# Interface substitutions in a minibinder against DprA

The target was the DNA-protecting protein DprA from Lachnospiraceae, possibly a single domain of it: MLPINDARYPERARSCRDNPILLYYKGKLQTFNKSVGIVGARRCTQKTKQLVASLAEEYAKNRITVVSGMAKGVDSYAHTACLRAGGYTIAVLGNGLDICYPSEHAKLKECIEKEGLLISQYPPGTRPTRYTFPERNRIISAWSDELIVVAAGKGSGAHITAKYSNYYGRKVTQFQECSSSVSASHNES

The starting design was a 65-residue helical minibinder: NLEEAVEELVKALKDKDDDDHAEEVQKLYDNGEYEYLKWALYEIIQEYEDDKEIMEKIDKVLENL

Predicted structure:
Amino acid sequence: MLPINDARYPERARSCRDNPILLYYKGKLQTFNKSVGIVGARRCTQKTKQLVASLAEEYAKNRITVVSGMAKGVDSYAHTACLRAGGYTIAVLGNGLDICYPSEHAKLKECIEKEGLLISQYPPGTRPTRYTFPERNRIISAWSDELIVVAAGKGSGAHITAKYSNYYGRKVTQFQECSSSVSASHNES
Amino acid sequence: NLEEAVEELVKALKDKDDDDHAEEVQKLYDNGEYEYLKWALYEIIQEYEDDKEIMEKIDKVLENL
């Protein structure tokens, strides 16, 4: 377990309103200087997948921690690309760490546990509920210095994460799903 | 019953142009993966909490699980 007063609980998250005072974890618990949240669509074009992979790889090479929720699509592409580049990635789960959701990510979960970090505010045995996924998104925002939202549709849960990031005063960059251009929301280095 | 609830939800999701969630719901139901279906619906709720029609159909599936 990781209490809020542990040195490895990031200072950027300690100051966030309503963030958990206690987290469960599995994997390599370590300090890090900078982090980026990468969230977005559950399904996207091959070009968008390649964009996410390139962003996560670049962040990994610059020792920037990649934070996401291990969901289908953008989350998994970001985690996978970060790991392949030898980076540190953190998955925030909406259930107890002993439960794998989605079931297709059993291997990804194992890789993150081995080379990165799994965290959850929920104790072992806690199954998903209608509240746990939106509650989890707050932690992604709180643990990230900035947020990248990729190809999020109108009602996407990634917009909940973006709301929290804005509320915490974190920079939010959006990339639209466009096969020929992503420049509209790309205004930072 | 569960079959009818799933059919109604899948149709409503397709009418909203959400083939991704519709295909996932149908697949999990067809495979008998009802616990994962329940958890997938909880994840889907994030996107539809303001849509009364979709939320009613989600709740109907959950009630039959």
């Amino acid at each position: 377990m990781l209490p809020i007063n542990d040195a490895r609980y990031p200072e950027r998250a300690r100051s966030c309103r309503d963030n958990p005072i206690l987290l469960y974890y599995k994997g390599k618990l370590q300090t890090f200087n900078k982090s980026v949240g990468i969230v977005g669509a559950r399904r996207c074009t091959q070009k968008t997948k390649q964009l996410v992979a390139s962003l996560a790889e670049e962040y990994a090479k610059n020792r920037i921690t990649v934070v996401s929720g291990m969901a289908k699509g953008v989350d998994s592409y970001a985690h996978t690309a970060c790991l392949r580049a030898g980076g540190y990635t953190i998955a925030v789960l909406g259930n107890g760490l002993d439960i794998c959701y989605p079931s297709e990510h059993a291997k990804l979960k194992e890789c993150i546990e081995k080379e990165g970090l799994l965290i959850s505010q929920y104790p072992p045995g806690t199954r998903p509920t209608r509240y746990t996924f939106p509650e989890r998104n707050r932690i992604i925002s709180a643990w990230s210095d900035e947020l990248i939202v990729v190809a999020a549709g109108k009602g996407s849960g990634a917009h909940i994460t973006a709301k929290y990031s804005n509320y915490y005063g974190r920079k939010v960059t959006q990339f639209q799903e466009c096969s020929s251009s992503v420049s509209a929301s790309h205004n930072e280095s | 019953n569960l079959e009818e609830a799933v059919e109604e939800l899948v149709k409503a999701l397709k009418d909203k142009d959400d083939d991704d969630h519709a295909e996932e719901v149908q697949k999990l139901y067809d495979n008998g993966e009802y616990e994962y279906l329940k958890w997938a619906l909880y994840e889907i709720i994030q996107e539809y909490e303001d849509d009364k029609e979709i939320m009613e159909k989600i709740d109907k599936v959950l009630e039959n699980l």

The site consisted mostly of target loops, bearing a basic patch (R42, R43, K72), a stretch around Y101, the R127–R130 segment and G155–S156. Target F133, P134, G157 and I160 lay in helices. The binder faced this surface mainly with helices 2 and 3.

All structures and binding outcomes were computed, and none was measured. Each variant was built on the current lead, initially the starting design, and compared with it. Substitutions always refer to the binder.

## The basic patch and the Y101 surface

The first variant combined E24K and K27F in helix 2, where E24 formed salt bridges with target R42 and K72, and K27 grazed target E104. The current lead was predicted to remain by far the better binder. The variant could not be placed reliably, plausibly because K24 brought positive charge to an already basic patch.

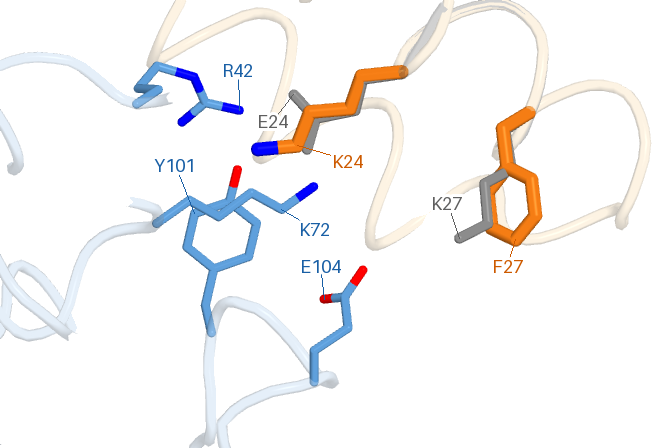
E24K and K27F overlaid on the earlier pose near target R42, K72 and E104, with old side chains gray, new ones orange and target residues blue. In every panel, a dashed line is a polar contact in that particular model; the description keeps to bonds found in a majority of the models.

Y36V and E43L altered helix 3. Y36 lay against target Y101 and S103, while E43 paired with target R42, hydrogen-bonded to Y101 and touched F133. Predicted affinity was much lower, and no dependable pose emerged. Leucine could supply neither polar bond and valine lacked the ring, so either substitution may have been responsible.

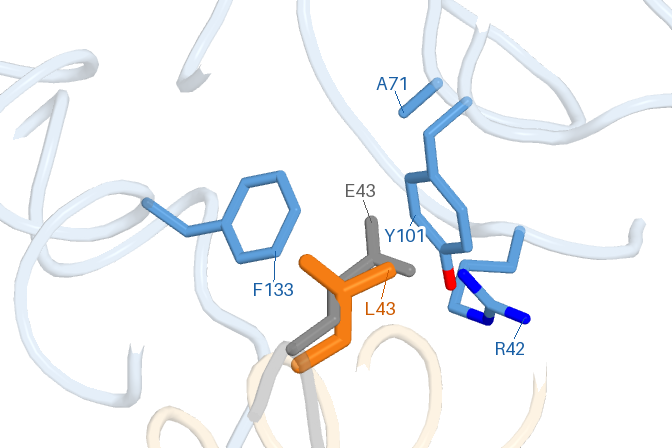
E43L overlaid on the earlier pose beside target R42, Y101 and F133.

H21F and W39N replaced a histidine hydrogen-bonded to target R42 and a tryptophan resting on target I99, Y101, R127 and P128. The modeled complex was destabilized, and its geometry was uncertain. A small, polar asparagine probably covered the tryptophan's broad surface poorly.

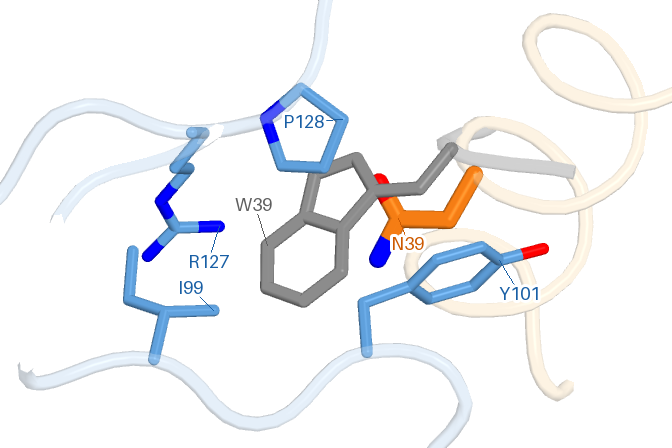
W39N with target I99, Y101, R127 and P128.

E24D and W39F revisited the acid facing target R42 and K72 and the ring beside target Y101. The pair improved predicted binding and was carried forward. D24 kept both salt bridges, and F39 retained target Y101, R127 and P128 but not I99. Binder E35 also settled against target R127. The smaller side chains may have fitted more closely while preserving charge and aromaticity.

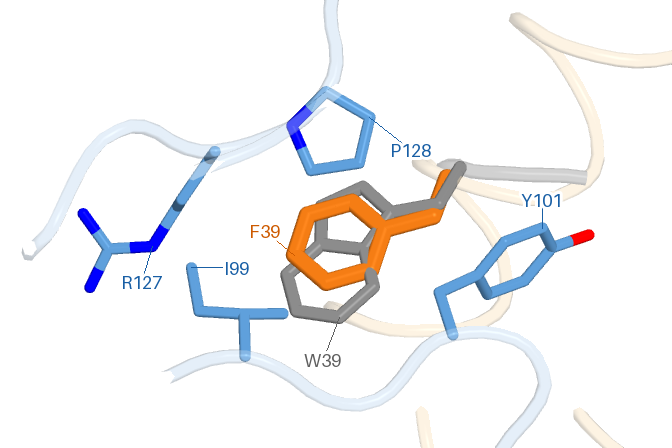
W39F with target I99, Y101, R127 and P128.

E35D, Y36V, A40I and Y42W were introduced together. In the current lead, E35 paired with target R127, Y36 had a hydrogen bond to the target C100 backbone, A40 skimmed target Y101, and Y42 lay along target P128–R130. Predicted binding moved sharply downward, leaving no trustworthy pose. Lost contacts at 35 and 36 or crowding at 40 and 42 could have contributed.

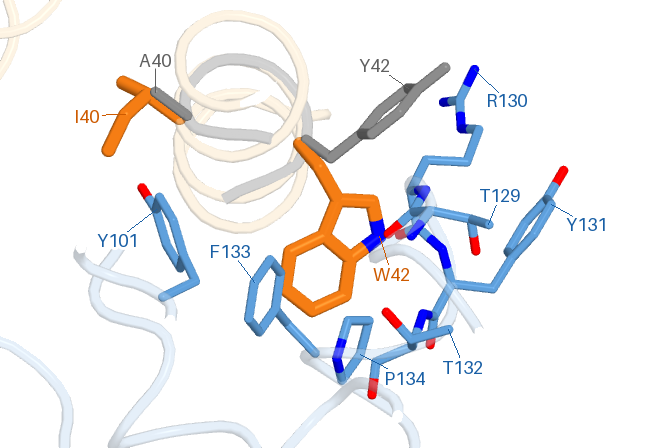
Y42W and A40I overlaid on the earlier pose near target Y101 and T129–P134.

H21L and F39M removed the rings contacting target R42 and target Y101, R127 and P128, respectively. This variant underperformed the current lead in prediction. L21 still touched R42, and M39 reached I99 but left R127. Binder E47 gained a salt bridge to target R42 as D24 lost its own, and E35 no longer lay against R127. A flexible methionine may have supported this region less well than a flat ring.

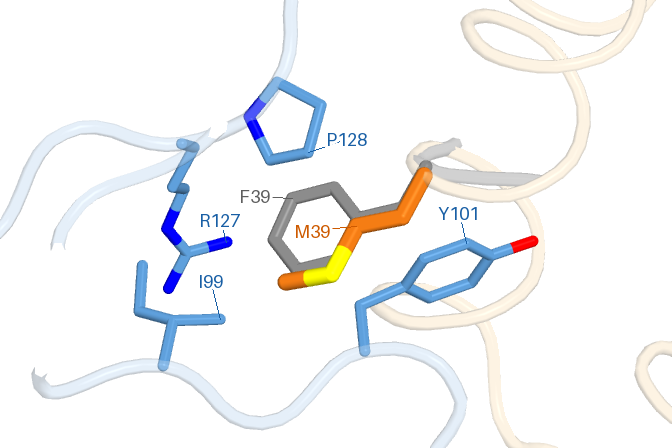
F39M with target I99, Y101, R127 and P128.

The next variant carried D19T, F39W, Y42Q and E43F. D19 had no stable target contact, F39 and Y42 flanked target P128, and E43 linked target R42 and Y101. The current lead was expected to bind far better, and the variant's placement was unresolved. Tryptophan had already been accommodated at 39, making the loss of the Y42 ring or the E43 charge a likelier cause.

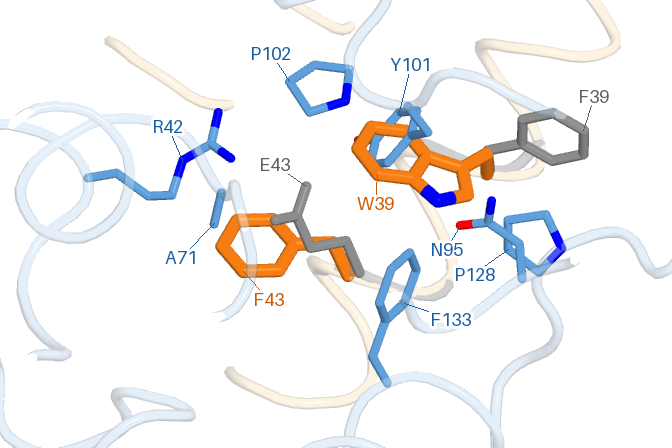
F39W and E43F overlaid on the earlier pose near target R42, Y101, P128 and F133.

D24Q and I45W changed the aspartate bridging target R42 and K72 and an isoleucine touching target R130. Computed affinity fell steeply, with no reliable complex. Neutral glutamine could not form the salt bridges, although tryptophan's bulk may also have interfered.

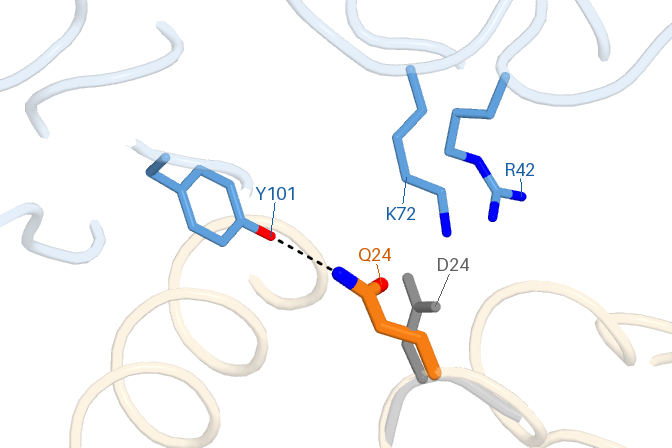
D24Q with target R42, K72 and Y101.

Y36V and E43D shortened residues that both contacted target Y101 and hydrogen-bonded to the target. The modeled complex was strongly destabilized and had no well-defined pose. Aspartate may have been too short to link target R42 and Y101, but Y36V, common to two earlier setbacks, could alone have explained the result.

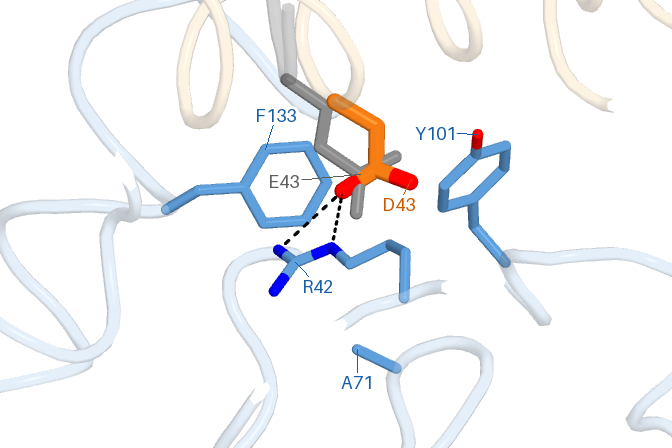
E43D with target R42, A71, Y101 and F133.

D24T and Y36F affected the salt bridges to target R42 and K72 and the hydrogen bond to the target C100 backbone. They severely impaired predicted binding, and the binder could not be positioned with confidence. Keeping a ring at 36 was insufficient here, presumably because the charge at 24, the tyrosine hydroxyl or both were needed.

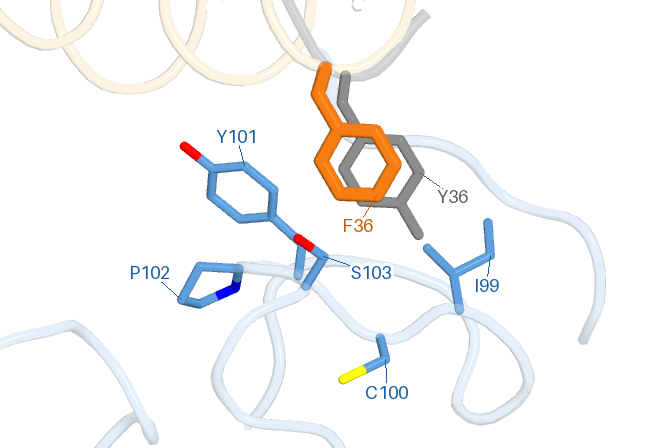
Y36F beside target I99–S103.

## The G155 loop and the flanks of helix 3

H21F and E47N replaced the histidine bonded to target R42 and a glutamate lying against target G155 and S156. Predicted binding moved upward, and this variant became the current lead. F21 rested on R42 without a hydrogen bond. N47 kept the loop contacts and added a hydrogen bond to the target G157 backbone, while binder A40 closed on target Y101. A short amide plausibly suited the exposed backbone, though its share of the gain was not isolated. The result also pointed to W39N as the liability in the earlier H21F variant.

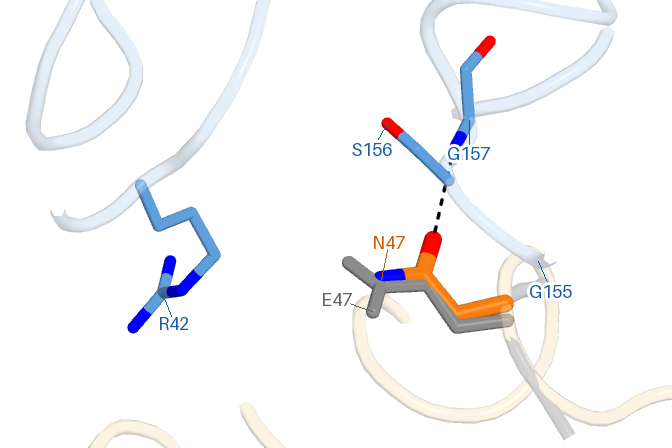
E47N with target R42, G155, S156 and G157.

E23D and A40K changed an acid paired with target R43 and the alanine against target Y101. The variant fell far short of the current lead in predicted binding. D23 kept its salt bridge and K40 hydrogen-bonded to Y101. Binder D18 and D20 gained salt bridges to target R42 and K72, respectively, but D24 and E43 both lost R42. A long, positive side chain at 40 may have disturbed this charge network.

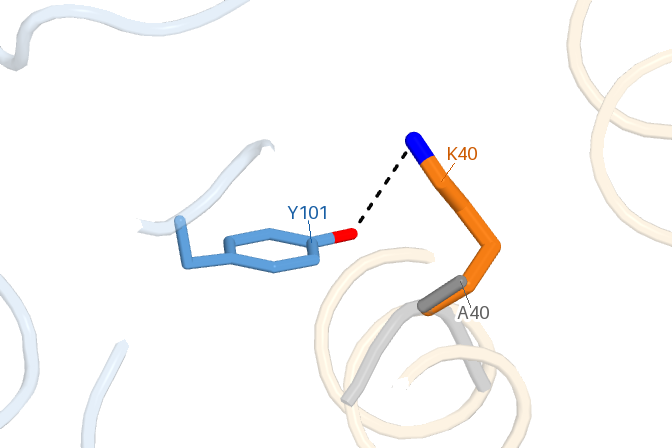
A40K beside target Y101.

Y42I and Q46I replaced the tyrosine along target P128–R130 and a glutamine that touched target P134 and G157 and hydrogen-bonded to N137. The current lead was predicted to be much the stronger binder. I42 contacted target T129 and F133, and I46 contacted R130, F133 and P134, but binder A40 left target Y101 and N47 no longer lay against G155 and S156. The branched side chains may have shifted the seating of helix 3.

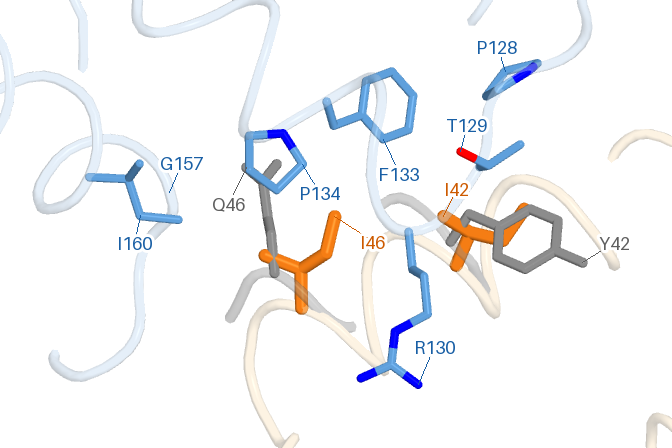
Q46I and Y42I with target P128–R130, F133, P134, G157 and I160.

D20W and Y42W put tryptophans in place of an aspartate paired with target R42 and R43 and the tyrosine beside target T129. Predicted affinity was far lower, and no credible pose was obtained. Removing an acid from the basic patch was a likely cause, as was excess bulk at either position.

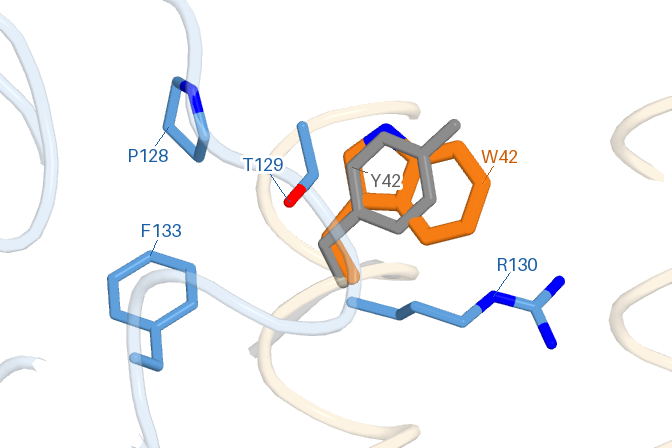
Y42W with target P128, T129, R130 and F133.

K27R, I45M, Q46S and M55Q spanned three helices. K27 only brushed target E104, I45 touched target R130, Q46 bonded to target N137, and M55 had marginal contact with R130. The modeled complex was stabilized, and all four were carried forward. R27 formed a salt bridge with E104, M45 stayed on R130, S46 touched only P134, and Q55 had no persistent contact.

Elsewhere, binder D20 gained a salt bridge to target K72, N47 moved its backbone hydrogen bond from target G157 to G155, and Y48 reached G155. Binder A40 lost target Y101, and D59 lost target R130. Arginine's reach and a smaller residue at 46 may have outweighed these losses, but no substitution could be credited alone.

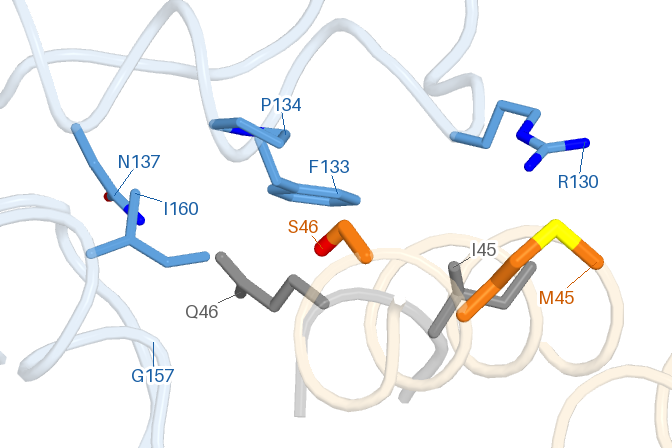
Q46S and I45M with target R130, F133, P134, N137, G157 and I160.

## The interface margins

R27K, E35Y, S46V and N47L altered residues contacting target E104, R127, P134 and G155, respectively. Together they greatly weakened predicted binding and left the pose undetermined. Lysine had been tolerated at 27, so the likelier causes were the lost acid at 35 or the nonpolar, branched residues at 46 and 47.

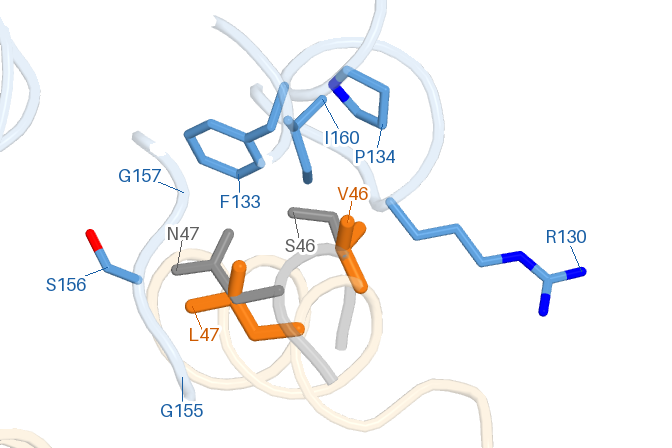
N47L and S46V near target F133, P134 and G155–G157.

V10I and K16N changed helix 1 residues with no lasting target contact. Predicted binding was essentially unchanged, and the current lead was retained. N16 hydrogen-bonded to target K154 and binder D59 regained its salt bridge to target R130, but these peripheral contacts apparently added little.

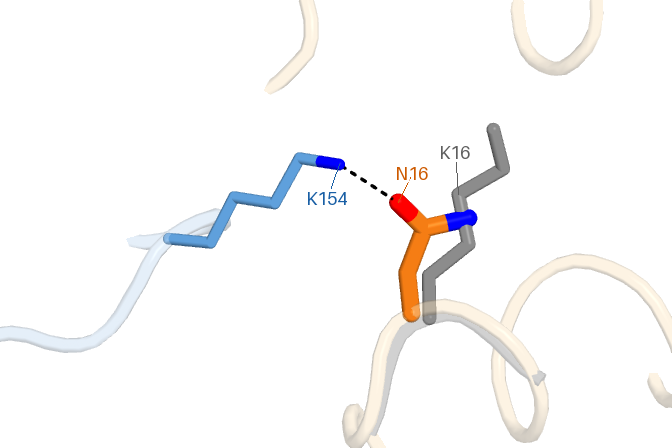
K16N beside target K154.

## Requirements of the site

The best design carried H21F, E24D, K27R, W39F, I45M, Q46S, E47N and M55Q. It had a confidently modeled interface and was predicted to bind far better than the starting design.

Its sequence was: NLEEAVEELVKALKDKDDDDFAEDVQRLYDNGEYEYLKFALYEIMSNYEDDKEIQEKIDKVLENL

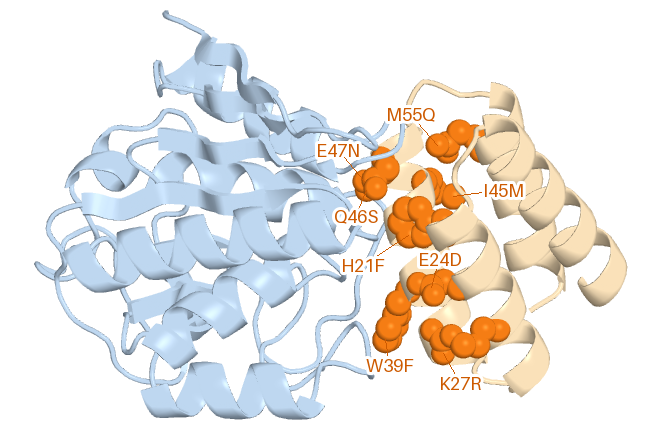
The final complex, with the target pale blue, the binder pale orange and side chains differing from the start shown as orange spheres.

Because substitutions were always combined, preferences at single positions remained inferences. The predictions favored acids at binder positions 20, 23 and 24 against target R42, R43 and K72, with phenylalanine at 21 against R42. On helix 3, they favored E35 opposite target R127, Y36 bonded to the C100 backbone, an aromatic ring at 39, Y42 along T129 and R130, and E43 linking R42 with Y101. At the margins, the preferred combination placed arginine at 27 toward target E104, methionine at 45 on R130, and small polar residues at 46 and 47 beside P134 and G155.

The predictions disfavored variants that removed the charge at 20, 24, 35 or 43, replaced either tyrosine at 36 or 42, or lost the ring at 39. Enlarging A40, adding tryptophan at 42 or 45, and placing branched hydrophobic residues at 46 or 47 likewise accompanied weaker predicted binding.